Student: The target is an acetyltransferase from Paracoccaceae, perhaps one domain of it. Its sequence is: MLRLFRAKIGRQVHIYPTVRITIPWNLKIGEFAAVGDRAILYALGTITIGARATVSQGAHICAGTHDLTDPARPLLKPPILIGEDAWVCADAFVGPGVTIGAGAILGARGVTMRDLPPGTRAAGNPARIIKGKQK
The binder is a nanobody, numbered straight along its chain, and it starts as: QVQLVESGGGLVQPGGSLRLSCAASGFTFRKRPMNWYRQVPGQGLEWVTSILSSGSTYYADSVKGRFTVSRDNPKSTVSLQMNSLKPEDTGVYYCMALGLTPDFPDHWGQGTQVTVSS

Predicted structure:
């Protein structure tokens, strides 16, 4: 289905049929990536999902906003990149223009409007790097 | 029994260098992304650098060009070479191994103090 709308989908990608996609030709999804049940790919701007990345159930990848400093409130379409091997956990939100670094983890229900460094974990709203107690 | 032990911290003058080391045991080191964070007095925890299991490295803008991270998988160590140190680099530096599941949680070291002062 998505390839008929010129989405660029790699080999062995798994996308649940309940995923909502705004503009399919703005999607690039790398091989072995997975997009979970009821995820939202709000692709006004481009959404790139890297190889082997996981966008879990209910996650919202939001590549669109408005410029509030302009009285006309024009639509802005900053692209989102989900890096290779990254994991956007269940019900998380990734804001416009954000890069989730390679191998990074955005925890369940996490909300980030800023880039996450590769290989790191962030959680909460707003998402922060959390140093847990060692036990 | 997972352990991450940082070493190599100390007091240096601005412009000086330090080399931190993080020795890991009790888990499969080669598969884990490894990170350095620092706790700056009066501020929150700040990401410094990551080295992925592939060997790829990434740096915060504030340290890029001055710090170099490396890993030695046979010895289960991560090293951080810190050059051209500045007073704003002062803090407690923590080594962290990224976890992917409840059975393999994030592991943090106890930290090593770096003080950059004239």
């Amino acid at each position: 289905m998505l390839r008929l709308f010129r989405a660029k989908i790699g080999r062995q990608v798994h996308i649940y049929p309940t995923v909502r996609i705004t503009i399919p030709w703005n999607l690039k999804i790398g091989e072995f990536a997975a997009v979970g049940d009821r995820a939202i790919l709000y692709a006004l701007g481009t959404i790139t999902i890297g190889a082997r990345a996981t966008v879990s159930q209910g996650a919202h990848i939001c590549a669109g906003t408005h410029d509030l400093t302009d009285p006309a409130r024009p639509l802005l379409k900053p692209p989102i990149l989900i890096g290779e091997d990254a994991w956007v956990c269940a019900d998380a939100f990734v804001g416009p223009g954000v890069t989730i670094g390679a191998g990074a983890i955005l925890g369940a229900r996490g909300v980030t409007m800023r880039d996450l460094p590769p290989g790191t974990r962030a959680a909460g709203n707003p998402a922060r790097i959390i140093k847990g107690k060692q036990k | 029994q997972v352990q991450l032990v940082e070493s190599g911290g100390g007091l240096v003058q601005p412009g000086g260098s330090l080399r931190l080391s993080c020795a890991a045991s009790g888990f499969t080191f080669r598969k884990r992304p490894m990170n350095w964070y620092r706790q700056v007095p009066g501020q929150g925890l700040e990401w410094v650098t990551s080295i992925l299991s592939s060997g790829s490295t990434y740096y915060a803008d504030s340290v890029k060009g001055r710090f170099t991270v490396s890993r030695d998988n046979p010895k289960s160590t991560v090293s951080l070479q810190m050059n051209s140190l500045k007073p704003e680099d002062t803090g407690v530096y923590y080594c962290m191994a990224l976890g992917l599941t409840p059975d393999f949680p994030d592991h943090w070291g106890q930290g090593t103090q770096v003080t950059v002062s004239s």
Where does it sit?

Tutor: On target loops holding W87, C89, A102, G103, I105, P117 to R121 and I129 to G132. Everything here, poses and binding alike, is a structure prediction model's output; no assay has tested it. The surface is mostly nonpolar, with a positive charge at R121. In the starting pose, the binder's framework residues Y37, L45, W47, Y94 and W108 cover I129, K131 and the prolines. S50 and N35 use their side chains to hydrogen-bond the backbone of P118 and G119. Y58 rests on P118, L98 lies over I105 and R121, and D106 forms a salt bridge with R121. This is the first reference.

Student: Take S50M. S50 is the small CDR2 residue bonded to the backbone of P118. What does methionine do?

Tutor: The substitution is predicted to weaken binding greatly, so the reference stays. The model finds no dependable placement for M50. Probably the longer side chain has no room where serine fits.

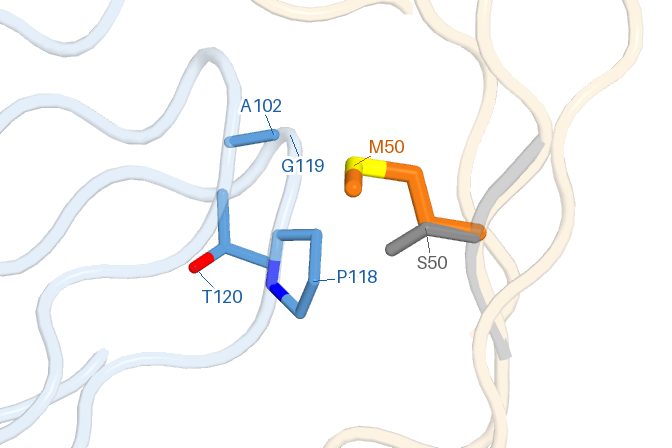
S50M near target residues A102, P118, G119 and T120, with the old side chain gray, the new one orange and the target blue, laid onto the earlier design's pose. Each close-up shows one of several predicted models, with close polar atoms joined by dashes; a bond that most other predictions lack is treated as absent in the text.

Student: Next is P33T, in CDR1. P33 only grazes the target's G119.

Tutor: Computed binding goes up, and this mutant becomes the reference. T33 now rests against G119. In CDR3, T101 reaches W87 and the backbone of F104 hydrogen-bonds R121. Threonine may simply suit the spot beside a bare glycine better, though the CDR3 changes could matter as much.

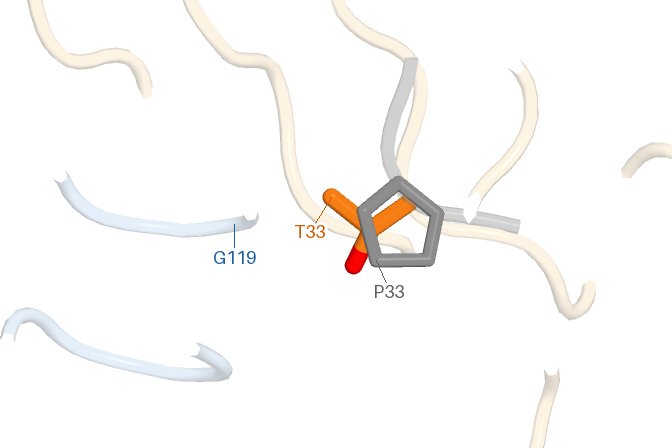
P33T beside target residue G119.

Student: P105D puts a negative charge in CDR3, where P105 has no lasting contact. R121 is positive, so what follows?

Tutor: Predicted binding is weaker, and the reference holds. D105 does form a salt bridge with R121, and F104 now lies against R121 and A123. But T101 lets go of W87, and P102 loses both I105 and its backbone bond to R121. The likely lesson is that a new charge pair doesn't repay those losses, especially as D106 already pairs with R121.

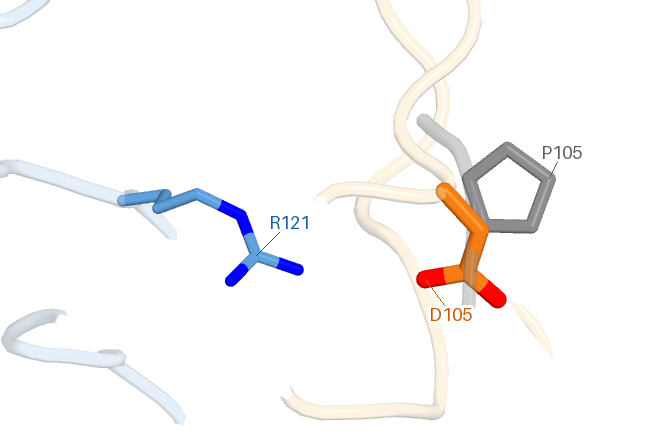
P105D beside target residue R121.

Student: Then D106N tests that existing pair. D106 packs against R121 as well as forming the salt bridge.

Tutor: The substitution is predicted to diminish binding by a wide margin, so it isn't kept. No trustworthy pose emerges for N106. Asparagine is close to aspartate in size but has no charge, so losing the attraction to R121 is the probable cause.

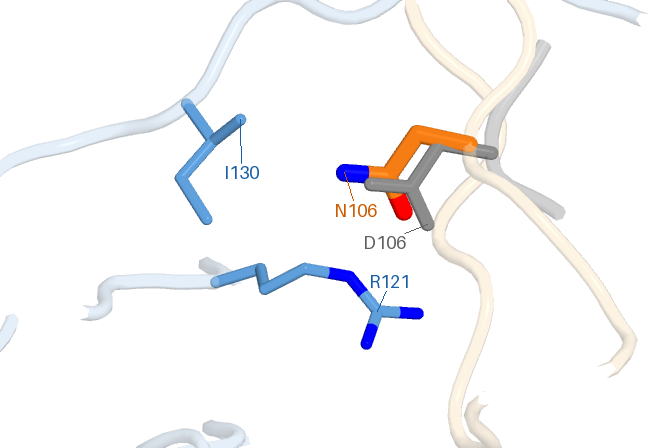
D106N near target residues R121 and I130, laid onto the earlier design's pose.

Student: What about P102E? P102 nestles against W87, C89 and I105, and its backbone hydrogen-bonds R121.

Tutor: Computed binding goes down, and the reference is unchanged. E102 keeps none of those contacts, and the T101 and F104 contacts gained with P33T vanish too. A charged side chain is presumably a poor match for that nonpolar patch.

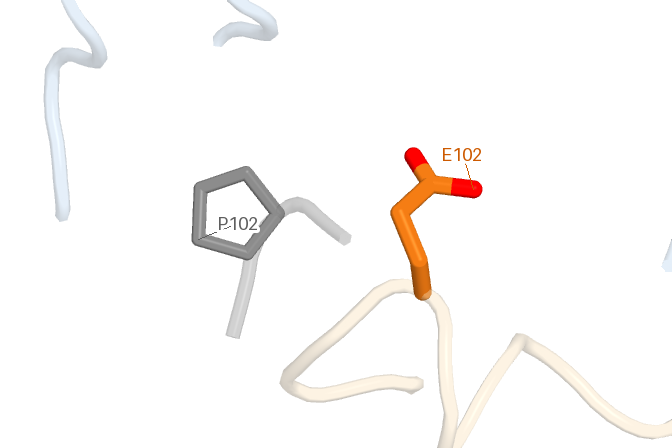
P102E, with the old binder laid onto the new pose and no target residue close enough to be drawn.

Student: The next mutant pairs L100P with F104E. L100 has no steady contact, while F104 bonds R121 through its backbone.

Tutor: Together they are predicted to boost binding, and the pair becomes the reference. The contacts don't show why: P100 still touches nothing steadily, E104 keeps the same backbone bond, and T101 even loses W87. Nor can the gain be split between the two.

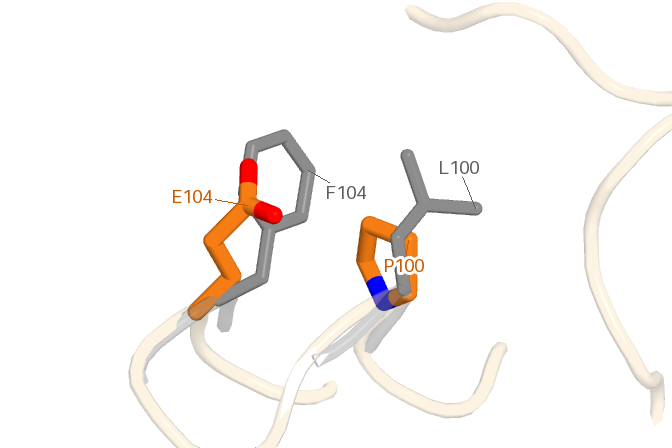
L100P and F104E, with no target residue close enough to be drawn.

Student: L52V trims a CDR2 side chain that sits on A102. Is one carbon fewer a small matter?

Tutor: Not in the model: predicted binding is far weaker, and the reference stays. V52 gets no reliable placement. The shorter side chain probably fills the space by A102 less well.

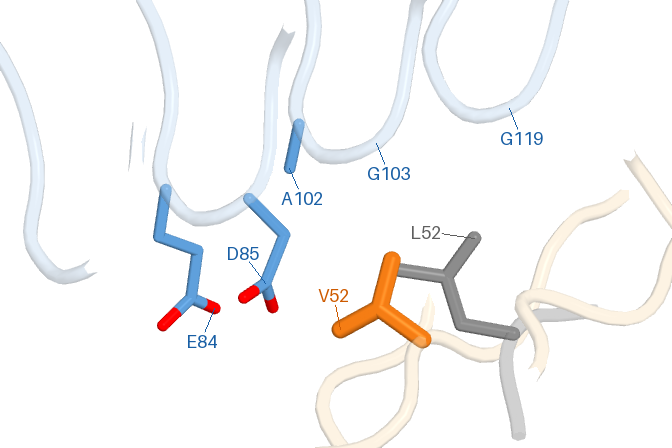
L52V near target residues E84, D85, A102, G103 and G119.

Student: Now T101G with E104F. T101 lightly touches I105 and R121, and E104 offers its backbone bond to R121.

Tutor: This pair is predicted to weaken binding, so the reference remains. Both G101 and F104 make backbone hydrogen bonds to R121, but P102 no longer rests on I105. Losing that nonpolar contact may contribute. The result also sits comfortably with glutamate being preferred at 104, without proving it, since T101G came along.

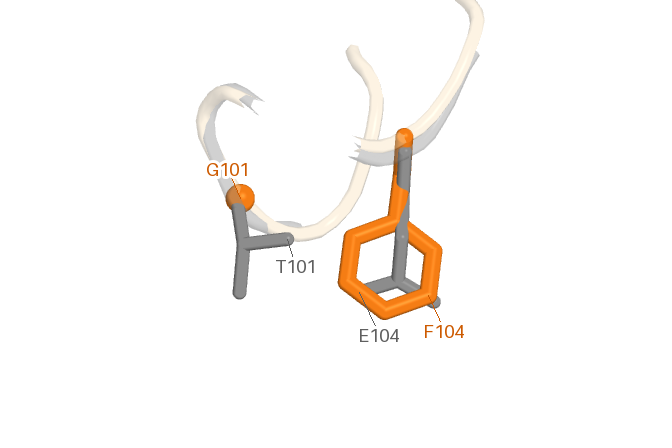
T101G and E104F, with no target residue close enough to be drawn.

Student: D106E keeps the negative charge that D106N removed. Does that rescue the position?

Tutor: No, computed binding goes down sharply, and D106 stays in the reference. E106 still forms the salt bridge but no longer packs against R121, and E104 loses its backbone bond. New contacts appear at Y37, W47 and Y58, yet they don't compensate. Charge alone seems insufficient; the extra length probably fits badly.

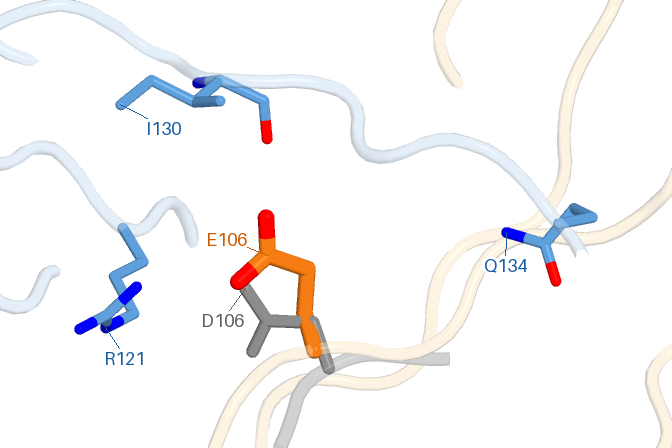
D106E near target residues R121, I130 and Q134.

Student: D106E returns with T33S and Y58W. T33 rests on G119, and Y58 on P118.

Tutor: Predicted binding is again much weaker, and the reference holds. None of the three new residues is placed with confidence. D106E alone already does this much harm, so the mutant says little about S33 or W58.

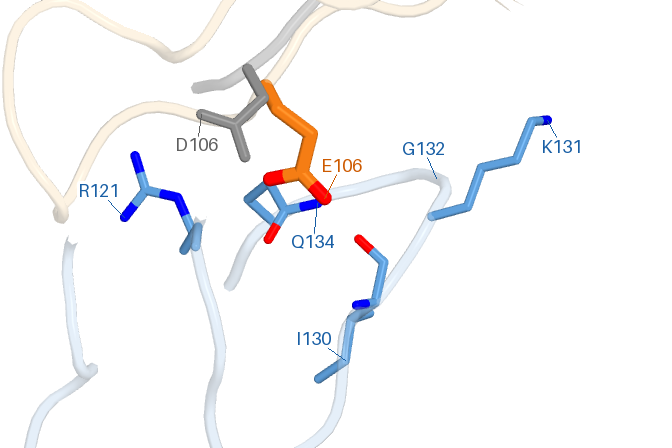
D106E near target residues R121, I130, K131, G132 and Q134, laid onto the earlier design's pose.

Student: Another triple: N35P, Y58F and D103E. N35 holds the backbone of G119 with its side chain, Y58 covers P118, and D103 only brushes K135.

Tutor: The trio is predicted to strengthen binding, and it becomes the reference. P35 gives up the hydrogen bond and E103 has no steady contact, but F58 now covers A102 as well as P118, and Y37 reaches T120. More nonpolar contact from phenylalanine is a plausible reason, though no single substitution can claim the gain.

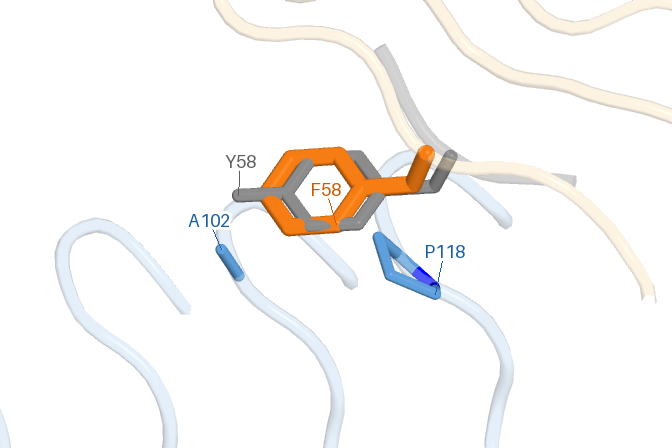
Y58F near target residues A102 and P118.

Student: F58S then shrinks that ring, alongside T101S. T101 still has only light contacts.

Tutor: Computed binding falls a long way, so the reference is kept. S58 holds P118 but loses A102, while S101 touches much what T101 did. The lost nonpolar surface at 58 is the likelier culprit, though the two weren't separated.

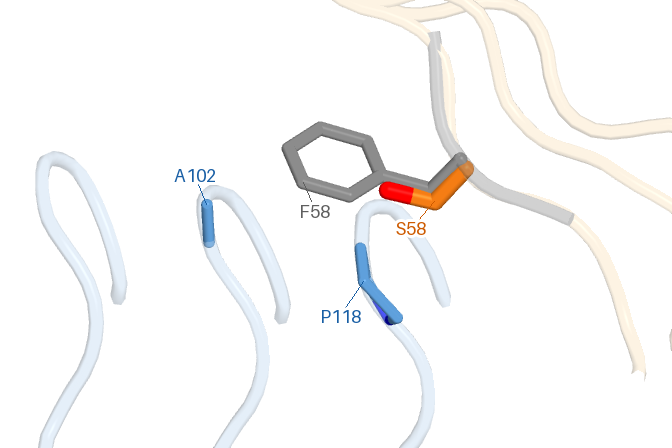
F58S near target residues A102 and P118.

Student: L52V comes back, now with L98A. L98 spreads over I105, G119 and R121.

Tutor: The pair is predicted to diminish binding severely, and the reference stands. The pose shifts: A98 keeps only G119, V52 merely grazes A102 and P118, and W47 leaves T120. Alanine probably covers too little nonpolar surface, but L52V is harmful by itself, so the share due to L98A is unclear.

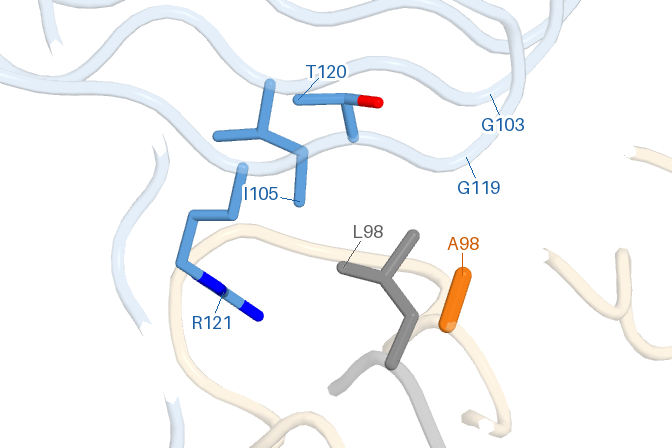
L98A near target residues G103, I105, G119, T120 and R121.

Student: And L52I, L98D and D106I together? That alters the A102 contact, the leucine over I105 and the salt bridge.

Tutor: Predicted binding is drastically weaker; nothing is carried forward. None of the three settles into a credible position. Removing the charge that pairs with R121 probably hurts, as in D106N, but the other two can't be judged here.

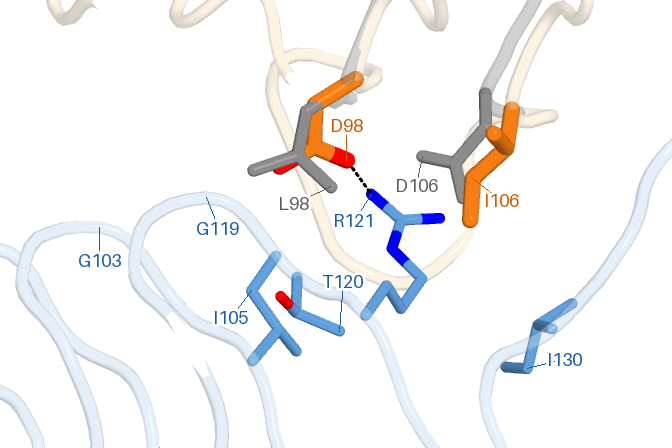
L98D and D106I near target residues G103, I105, G119, T120, R121 and I130.

Student: T33L and L52M both add length, at the G119 and A102 contacts.

Tutor: This mutant, too, is predicted to bind far less well, leaving the reference in place. Yet L33 touches G103 and G119, M52 stays on A102, and P105 gains K135. The one listed loss is L98's packing on R121. The contacts don't really explain so large a drop.

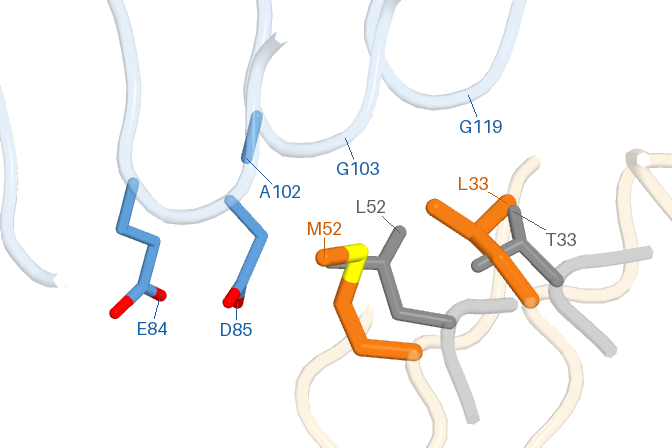
T33L and L52M near target residues E84, D85, A102, G103 and G119.

Student: L98D with D106Y moves the negative charge from 106 to 98. Can R121 be served from there?

Tutor: It can, since D98 forms a salt bridge with R121, but computed binding still plunges and the reference stays. Y106 packs on R121 and I129 and adds hydrogen bonds with R121, I130 and G132; W108 gains one to G132. Even so, D98 gives up leucine's nonpolar contact with I105, which may be part of the cost.

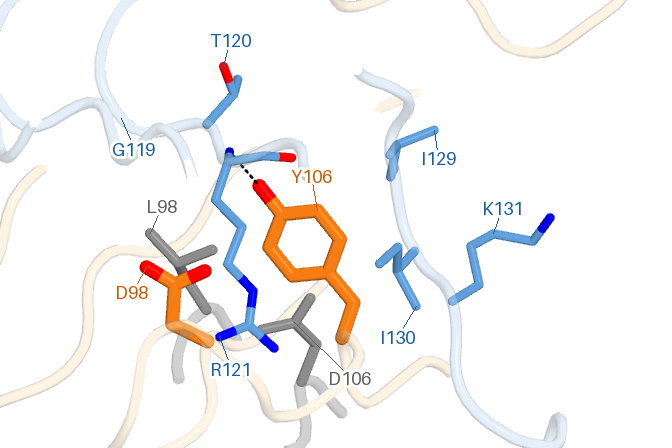
L98D and D106Y near target residues G119, T120, R121, I129, I130 and K131, with the old binder laid onto the new pose.

Student: Finally S50Y, at the serine bonded to the backbone of P118. Tyrosine has a hydroxyl too.

Tutor: The substitution is predicted to weaken binding heavily, and the reference survives. Y50 finds no convincing pose. Since methionine fails here as well, bulk is the probable problem.

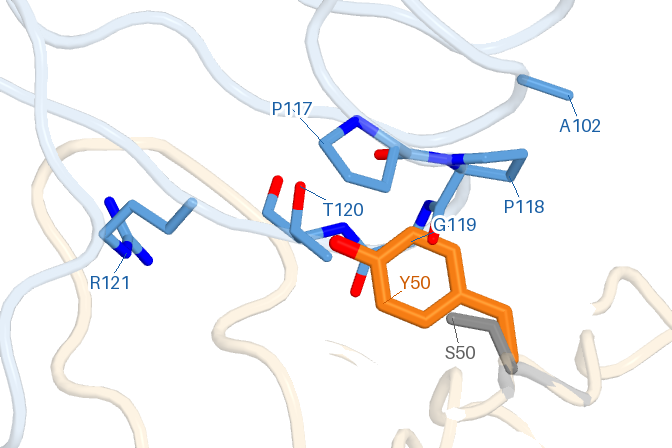
S50Y near target residues A102, P117, P118, G119, T120 and R121, laid onto the earlier design's pose.

Student: So which design is best overall?

Tutor: The N35P, Y58F, D103E mutant, which also carries P33T, L100P and F104E. Its predicted binding is far stronger than the starting design's. Its sequence is: QVQLVESGGGLVQPGGSLRLSCAASGFTFRKRTMPWYRQVPGQGLEWVTSILSSGSTFYADSVKGRFTVSRDNPKSTVSLQMNSLKPEDTGVYYCMALGPTPEEPDHWGQGTQVTVSS

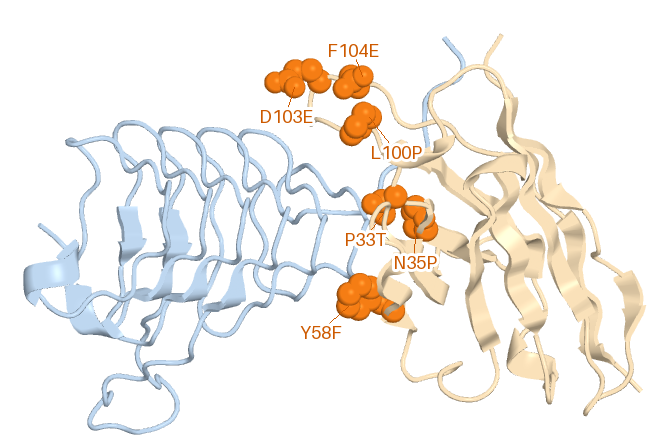
The whole final complex, with the target pale blue, the binder pale orange and the side chains that differ from the start as orange spheres.

Student: What does this target want from a binder?

Tutor: The predictions favor a nonpolar surface with one well-placed negative charge. At 106, keep aspartate: losing the charge or lengthening the side chain costs dearly. At 50, keep a small serine for the backbone of P118, and avoid bulk. At 52, leucine suits A102; valine alone fails, and isoleucine and methionine fail in company. Proline at 102 suits W87, C89 and I105, where glutamate does not. Leucine at 98 and phenylalanine at 58 look valuable for nonpolar cover, though their replacements were only tried alongside other changes. Threonine at 33 is favored over proline beside G119. Avoid an extra charge at 105, even though it reaches R121. Y37, L45, W47, Y94 and W108 supply much of the remaining contact, but they were never varied, so their importance is inferred from the pose alone.